The starting design is a nanobody that rests its CDR2 and CDR3 loops against a mostly helical surface of FliS, a bacterial flagellar secretion chaperone. All structures and binding effects here are computed, not measured, and could be mistaken.

Target: MMQKNPGVRDYKSMQILSSKPEKLILLLYDGAIKFIHQGQSSMEREELEEAHNNLIRAQNILAELMGSLNFDKGGEIASNLFRIYEFMHHTLVQANVKKDPVALGRVCEQLKRLRESWFQALKNEESKNVRETENGLELGGGSKKGISLRG

Starting design: QVQLQESGGGLVQAGGSLRLSCAASGRTSSINAIGWFRKAPGKEREFVAAIIWGAEFTYYADSVKGRFAFSRDNAKNTVYLQMNSLKPEDTAVYYCVAGRSFLRVVSGDDALNYWGQGTQVTVSS

Computed backbone of the complex, before any changes:
């Protein structure tokens, strides 16, 4: 269900996402990937406390990404991202309990794909703003401004 | 619900150090990020630094990177900002900010975050 008065909320969310937050989102992705790799490496070395600590840090970054979604502006795209992040978070919890480095690798690959998609969307938004708005702005459905792709 | 108490400000000569503290109390279970902003006379309030509590993930403004560092005491719900190699341009009132997400804290939104009362830092040349 979308909020009433979308112009005010869209403007405020757009400013946050378009001025600085997009670089922060990429940093969060990089942080999560790093912690998962460190956790996986720690499992392979049988350093289980270190593995646990790194995976908890990655889980908390995913929680941050989930909490940062703008459902009013992002609509179905934000909902899809939430489900993807939630699945990855759950997978990390289970992989940590079961000490399953293969599952960690799968989450890491999905994060890398999402990061690349997010990076390309932000690059395209910066260089092609005017062209994308000539015909059917907002009418095209999904929010390309400040919200990541489907994952 | 959430109260923030800053301390540790004061007067210091350029090149010196100070350590700011921010203690959180009240209903802190929903706070996931804590940070600092500063307001200097004649300037807009600006972001200084923030940390995601559970991930030990920190982010610093370019102007303070390498000179300022976070640490925390989980038992006391307290974060510290160690400020080294201080410059006259670091002179400002420093405000602790806490919120439910890292992006909310970095945004500096008054309504989405909890704010402390501020502590003065003065760096003399």
């Amino acid at each position: 269900m979308m909020q009433k008065n979308p112009g005010v909320r869209d403007y405020k969310s757009m400013q946050i996402l378009s001025s600085k937050p997009e670089k922060l989102i990429l940093l969060l992705y990089d942080g999560a990937i790093k912690f998962i790799h460190q956790g996986q490496s720690s499992m392979e070395r049988e350093e289980l406390e270190e593995a646990h600590n790194n995976l908890i840090r990655a889980q908390n970054i995913l929680a941050e990404l989930m909490g940062s979604l703008n459902f009013d502006k992002g609509g179905e795209i934000a909902s899809n991202l939430f489900r993807i992040y939630e699945f990855m978070h759950h997978t990390l919890v289970q992989a940590n309990v079961k000490k399953d480095p293969v599952a960690l690798g799968r989450v890491c690959e999905q994060l890398k794909r999402l990061r690349e998609s997010w990076f390309q969307a932000l690059k395209n938004e910066e260089s092609k703003n005017v062209r994308e708005t000539e015909n059917g702005l907002e009418l095209g459905g999904g929010s390309k401004k400040g919200i990541s792709l489907r994952g | 619900q959430v109260q923030l108490q800053e301390s540790g400000g004061g007067l210091v000569q350029a090149g010196g150090s100070l350590r700011l503290s921010c203690a959180a109390s009240g209903r802190t279970s929903s706070i996931n990020a804590i940070g600092w902003f500063r307001k200097a006379p004649g300037k807009e309030r600006e972001f200084v630094a923030a940390i995601i509590w559970g991930a030990e993930f920190t982010y610093y403004a370019d102007s303070v990177k390498g000179r300022f560092a976070f640490s925390r005491d989980n038992a006391k719900n307290t974060v510290y900002l160690q400020m080294n190699s201080l410059k006259p341009e670091d002179t400002a009132v420093y405000y602790c900010v806490a919120g439910r997400s890292f992006l909310r804290v970095v945004s500096g939104d008054d309504a989405l975050n909890y704010w402390g009362q501020g502590t003065q830092v003065t760096v003399s040349s």

Numbering runs sequentially along each chain, not by an antibody scheme. In CDR2, the backbone of G54 hydrogen-bonds to target N60, A55 lies against R57 and I61, and E56 forms a salt bridge with R57. Binder F57 covers target L27 and G31, while Y59 covers L24 and L27. In CDR3, F102, L103 and V106 gather around target L24, and the first two make backbone hydrogen bonds to target E64. Each round mutates the baseline, the best design so far.

## Round 1

Q: What do E to R at position 56 (CDR2) and D to E at position 109 (CDR3) do to binding?

A: They sharply weaken predicted binding, and the variant cannot be placed reliably. D109 has no lasting target contact, but E56 pairs with target R57. Arginine there would turn attraction into repulsion, making it the likelier culprit. The baseline stands.

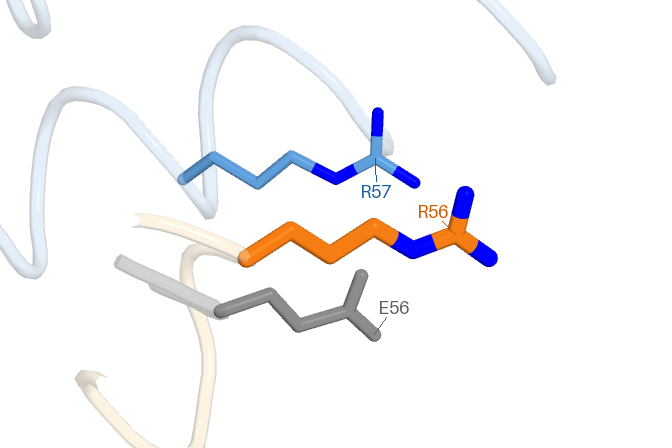
E to R at position 56 beside target R57, with the old side chain gray, the new one orange and the target's residues blue. The close-ups each come from a single predicted structure, whose polar contacts are dashed; the description keeps to bonds found in a majority of the models.

## Round 2

Q: Before we order A to F at position 55 and Y to F at position 59, both in CDR2, do they hurt binding?

A: Yes, predicted binding suffers badly, with no dependable binding arrangement. A55 sits against target R57 and I61, where a ring may not fit. Y59 loses only its hydroxyl beside target L24 and L27, so crowding at 55 is the more natural suspect. Neither is kept.

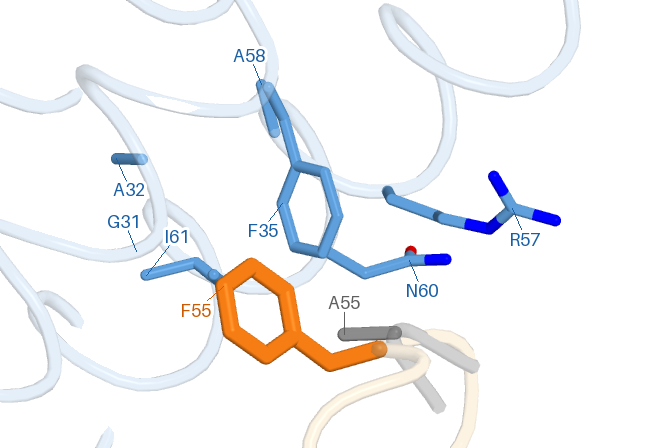
A to F at position 55, laid onto the earlier pose near target R57, N60 and I61.

## Round 3

Q: Do F to H at position 102 and V to M at position 106, both in CDR3, make a better or a worse binder?

A: A much worse one is predicted, and its placement is uncertain. Both original side chains touch target L24. Histidine brings polarity to that oily surface and methionine adds length, so either could disturb the fit. Both are dropped.

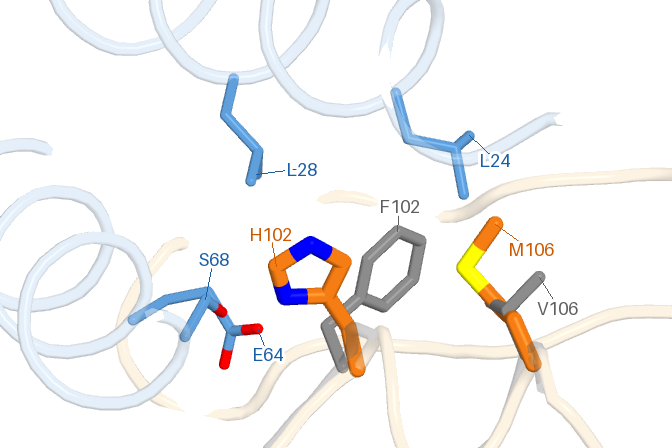
F to H at position 102 and V to M at position 106, laid onto the earlier pose near target L24 and E64.

## Round 4

Q: Should we expect R to K at position 104 and S to A at position 107, both in CDR3, to leave binding intact or change it?

A: They change it for the better, by prediction. Neither arginine nor lysine at 104 holds a contact with the target. S107 has none either, while A107 grazes target S13 and L17 as the binder repositions. Such faint contacts hardly explain the gain. The pair enters the baseline.

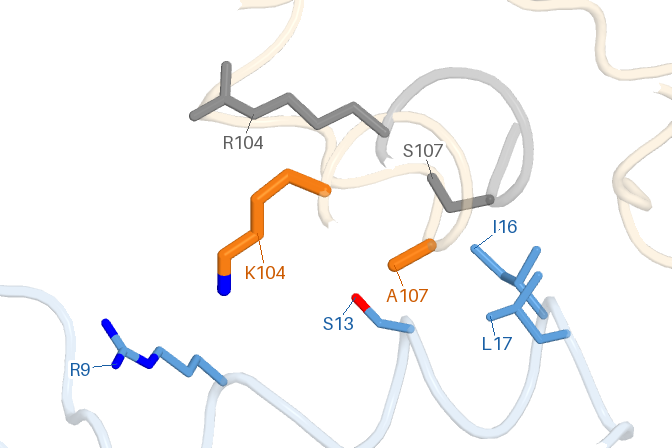
S to A at position 107 and R to K at position 104, with target S13 and L17.

## Round 5

Q: I to L at position 52 (CDR2) with F to L at position 102 (CDR3): gain, loss, or wash?

A: A predicted gain. I52 touches target E64, and L52 reaches I61 as well. L102 trades the ring's contact with target L28 for L24, keeping its contact and backbone bond with E64. The binder resettles, and its F57 leaves target I61 for L24. The leucines may simply nest better among these aliphatic side chains. Both are carried forward.

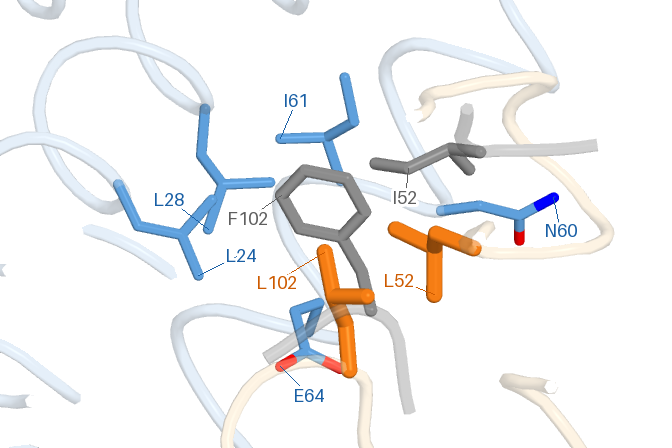
F to L at position 102 and I to L at position 52, among target L24, L28, I61 and E64.

## Round 6

Q: Do Y to W at position 59 (CDR2) and D to N at position 110 (CDR3) count as a gain-of-binding variant?

A: No, it is predicted to lose binding. W59 keeps the tyrosine's contacts with target L24 and L27 and adds S18 and S19, while position 110 stays off the target. The larger ring may nudge the binder out of its preferred seat, or the lost charge may matter indirectly. The baseline stays.

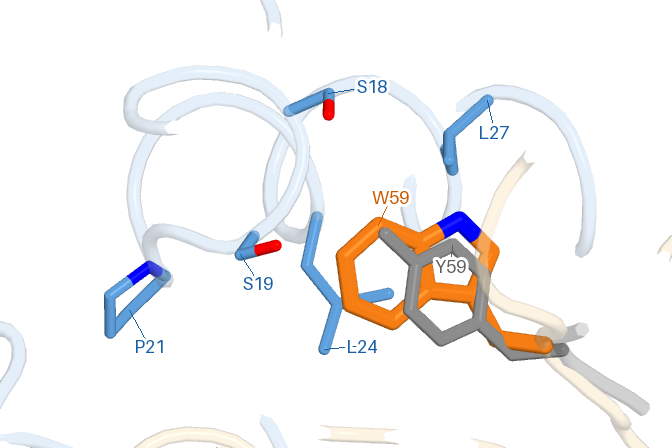
Y to W at position 59, with target S18, S19, L24 and L27.

## Round 7

Q: What happens to binding with R to H at position 100 and L to W at position 103, both in CDR3?

A: Modelled binding weakens. H100 loses the arginine's slight touch on target E64. W103 retains the leucine's contacts with target L24, L28 and S68, spreads to I25, and adds hydrogen bonds to S68 and the E64 backbone. As the binder moves, its D62 gains a salt bridge to target K23, but its S101 loses a hydrogen bond to E64. The new contacts may not repay that disruption, and both mutations are discarded.

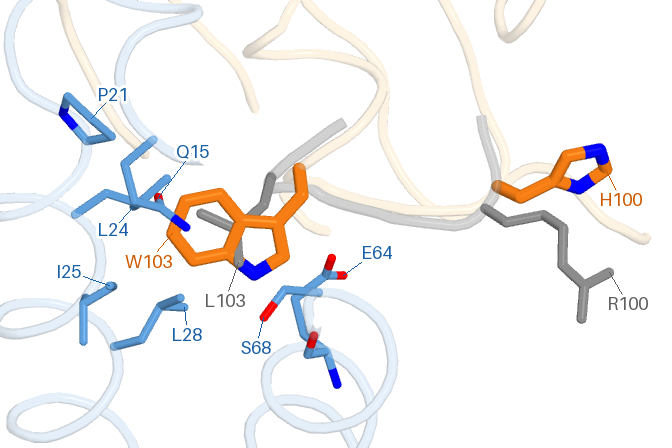
L to W at position 103 and R to H at position 100, near target L24, I25, E64 and S68.

## Round 8

Q: Would L to P at position 103 and G to P at position 108, both in CDR3, hurt binding?

A: Yes, the predicted damage is severe, leaving no credible docking. L103 contacts target L24, L28 and S68 and bonds to E64 through its backbone. Proline has no amide hydrogen to donate and less reach. G108 is off the target, but proline there could distort the loop. Neither stays.

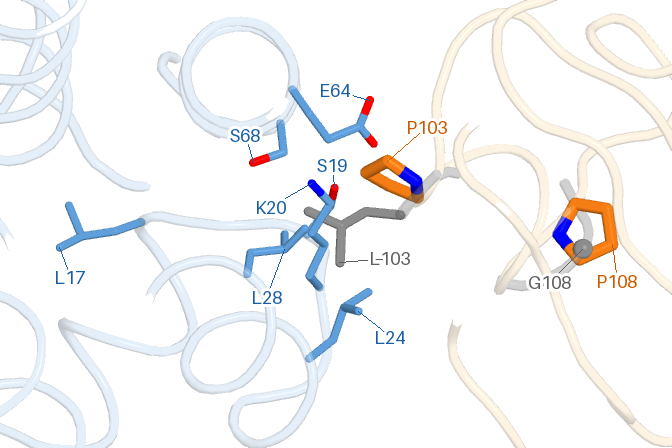
L to P at position 103 and G to P at position 108, with target L24, L28, E64 and S68.

## Round 9

Q: With A to S at position 55 (CDR2) and D to S at position 109 (CDR3), is this a better or a worse binder?

A: A worse one, as computed. S55 meets target R57 and I61 just as alanine does, and S109 newly brushes target D10 as the binder shifts. The contacts explain little, though a hydroxyl beside nonpolar I61 may be costly. The baseline is unchanged.

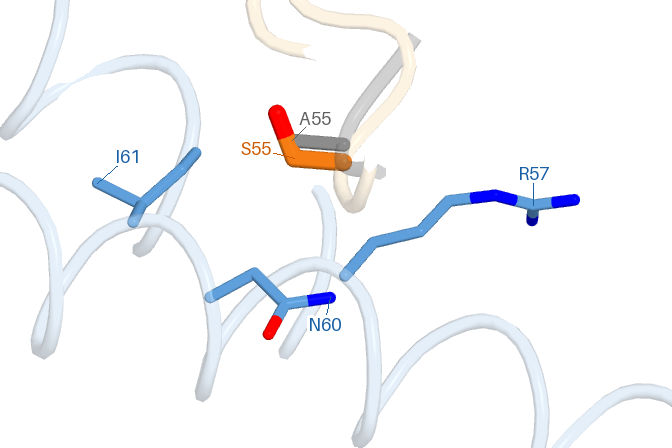
A to S at position 55, with target R57, N60 and I61.

## Round 10

Q: Should Y to E at position 59 (CDR2) and L to F at position 103 (CDR3) preserve binding or change it?

A: Expected binding changes for the worse. E59 loses target L24 and only skims L27, a poor neighbour for a charge. F103 adds target S19, I25 and L65, among others, and binder V106 reaches P21. Yet binder F57 slips off L24, and L102 stops leaning on E64. Uncovering the leucine patch plausibly outweighs the additions. Both are set aside.

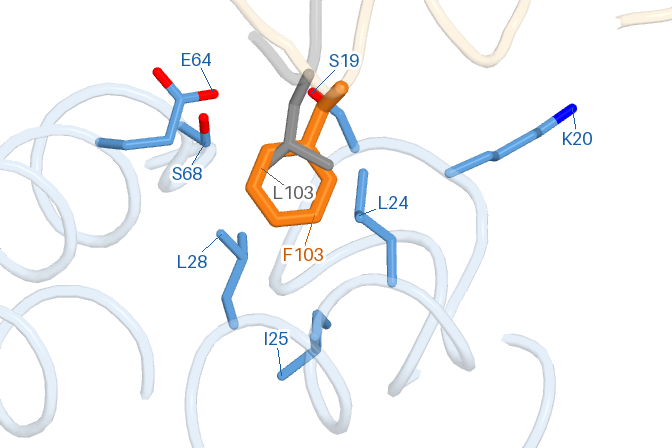
L to F at position 103, among target S19, L24, I25, L28 and S68.

## Round 11

Q: A quick check on G to P at position 54 (CDR2) and G to T at position 108 (CDR3): gain, loss, or wash?

A: The prediction is a gain. P54 preserves the backbone bond to target N60, presumably through its carbonyl, and lays its ring against that residue. In the adjusted fit, binder A55 also meets N60, while L102 stops leaning on target E64. Position 108 remains clear of the target. Replacing glycines may also steady the loops. Both join the baseline.

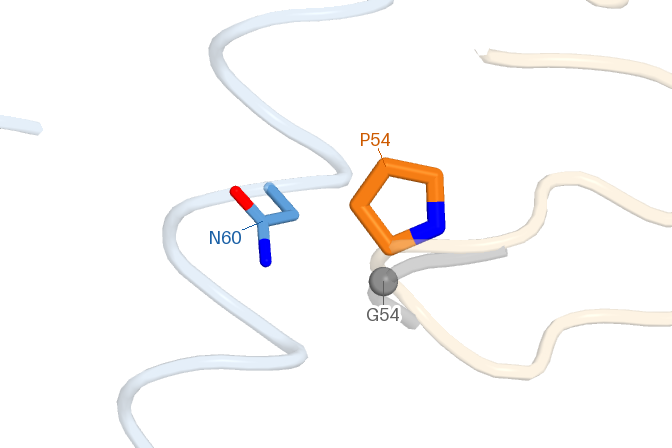
G to P at position 54, beside target N60.

## Round 12

Q: Does combining P to G at position 54 (CDR2) with L to F at position 102 (CDR3) gain binding?

A: No, predicted binding falls. G54 keeps the backbone bond but loses the ring's contact with target N60. F102 holds target L24 and leans on E64 again, yet binder A55, F57 and L103 lose N60, L24 and S68, respectively. These reversions appear to loosen both loops, and the baseline holds.

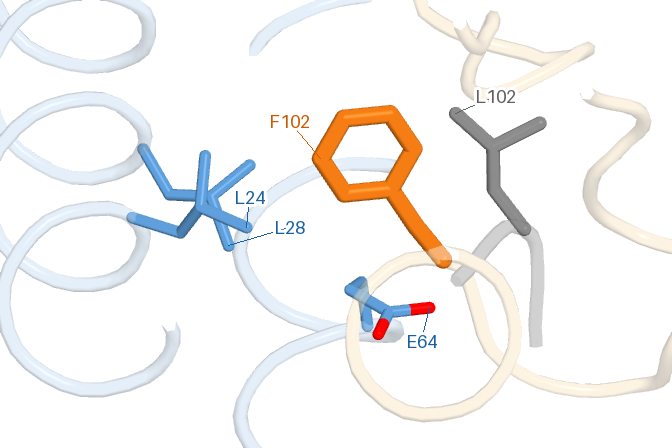
L to F at position 102, with target L24, L28 and E64.

## Round 13

Q: What do E to L at position 56 (CDR2) and L to D at position 102 (CDR3) do to binding?

A: Computed binding drops steeply, and no trustworthy complex emerges. Leucine cannot make the salt bridge to target R57. Aspartate replaces an oily contact with target L24 and brings negative charge near E64. Either could be enough, and neither is retained.

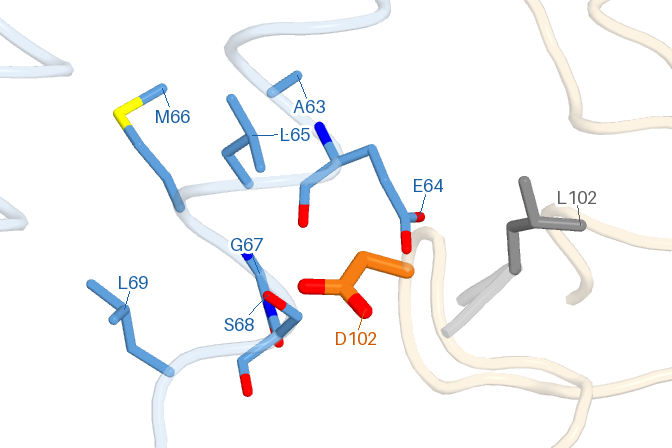
L to D at position 102, laid onto the earlier pose near target E64 and S68.

## Round 14

Q: Before we order L to I at position 52 (CDR2) and L to F at position 102 (CDR3), will binding suffer?

A: Yes, heavily, according to the prediction. I52 keeps target E64 but loses I61. F102 adds target L28 and E64 to its L24 contact, yet binder F57 again comes away from L24. This undoes round 5 and supports the leucine pair, without showing which matters more. The leucines stay.

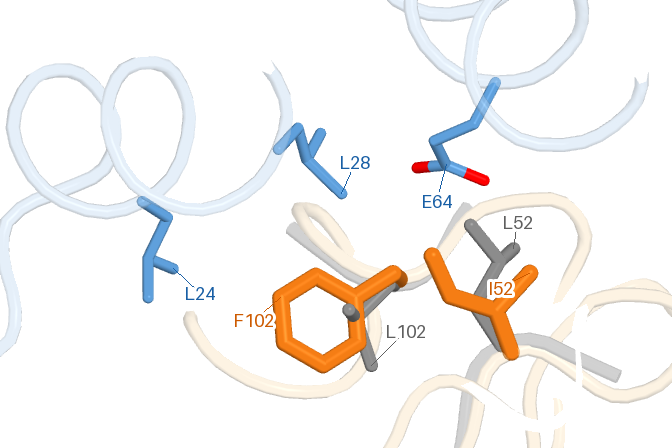
L to F at position 102 and L to I at position 52, with the old binder laid onto the new pose near target L24, L28 and E64.

## Round 15

Q: Do L to P at position 52 and Y to H at position 59, both in CDR2, give a better or a worse binder?

A: A far worse predicted binder, with no convincing placement. Proline may bend the backbone and forfeit the leucine's reach to target I61 and E64. Histidine offers target L24 and L27 a smaller, more polar ring. Both are left behind.

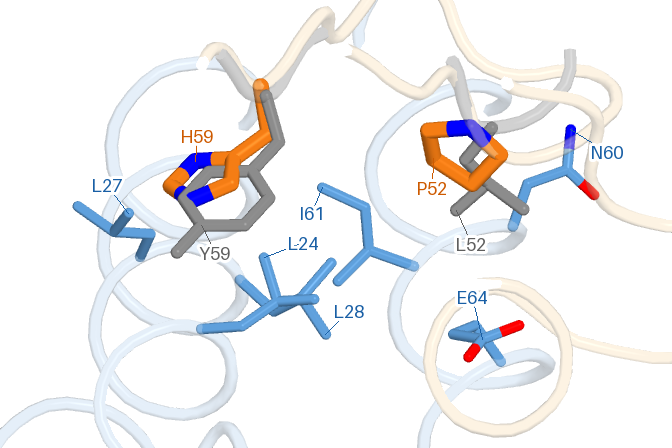
Y to H at position 59 and L to P at position 52, laid onto the earlier pose near target L24, L27, I61 and E64.

## Round 16

Q: Should we expect P to Y at position 54 (CDR2) and A to S at position 107 (CDR3) to leave binding intact or change it?

A: They leave predicted binding about intact. Despite some repositioning, Y54 both touches and hydrogen-bonds to target N60, as proline does. S107 gives up the contact that alanine by now makes with target P21. Covering N60 may matter more than proline's rigidity, although the two mutations could offset each other. The baseline remains.

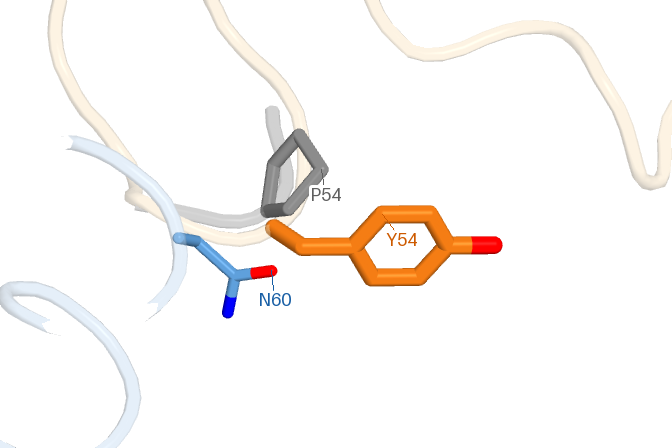
P to Y at position 54, beside target N60.

## What FliS wants

The best design comes from round 11, with a confidently modelled interface and far better predicted binding than the start. It carries L52, P54, L102, K104, A107 and T108.

Final design: QVQLQESGGGLVQAGGSLRLSCAASGRTSSINAIGWFRKAPGKEREFVAAILWPAEFTYYADSVKGRFAFSRDNAKNTVYLQMNSLKPEDTAVYYCVAGRSLLKVVATDDALNYWGQGTQVTVSS

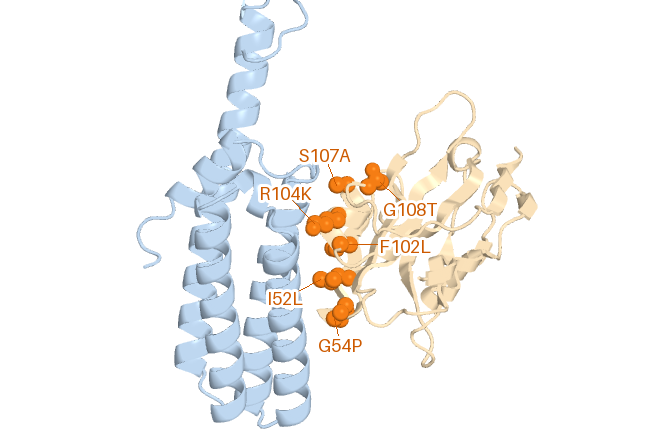
The whole final complex, with the target pale blue, the binder pale orange and the side chains that differ from the start as orange spheres.

Because the mutations come in pairs, single-position preferences are inferences. The predictions favor hydrophobic cover for the patch around target L24, I25, L27 and L28, supplied by binder F57, Y59, L102, L103 and V106. They also favor leucine at 52 against target I61, a ring at 54 against N60, small nonpolar alanine at 55, and an acid at 56 facing R57. Target E64 takes hydrogen bonds from binder S101 and the backbone at 102 and 103.

The predictions disfavor losing the acid at 56, putting charged or more polar side chains at 59 or 102, and introducing proline at 52 or 103. Variants with larger rings at 55, 59 or 103 also fare worse, even where they touch more of FliS. On this surface, the predictions reward a close fit of both loops over sheer contact area.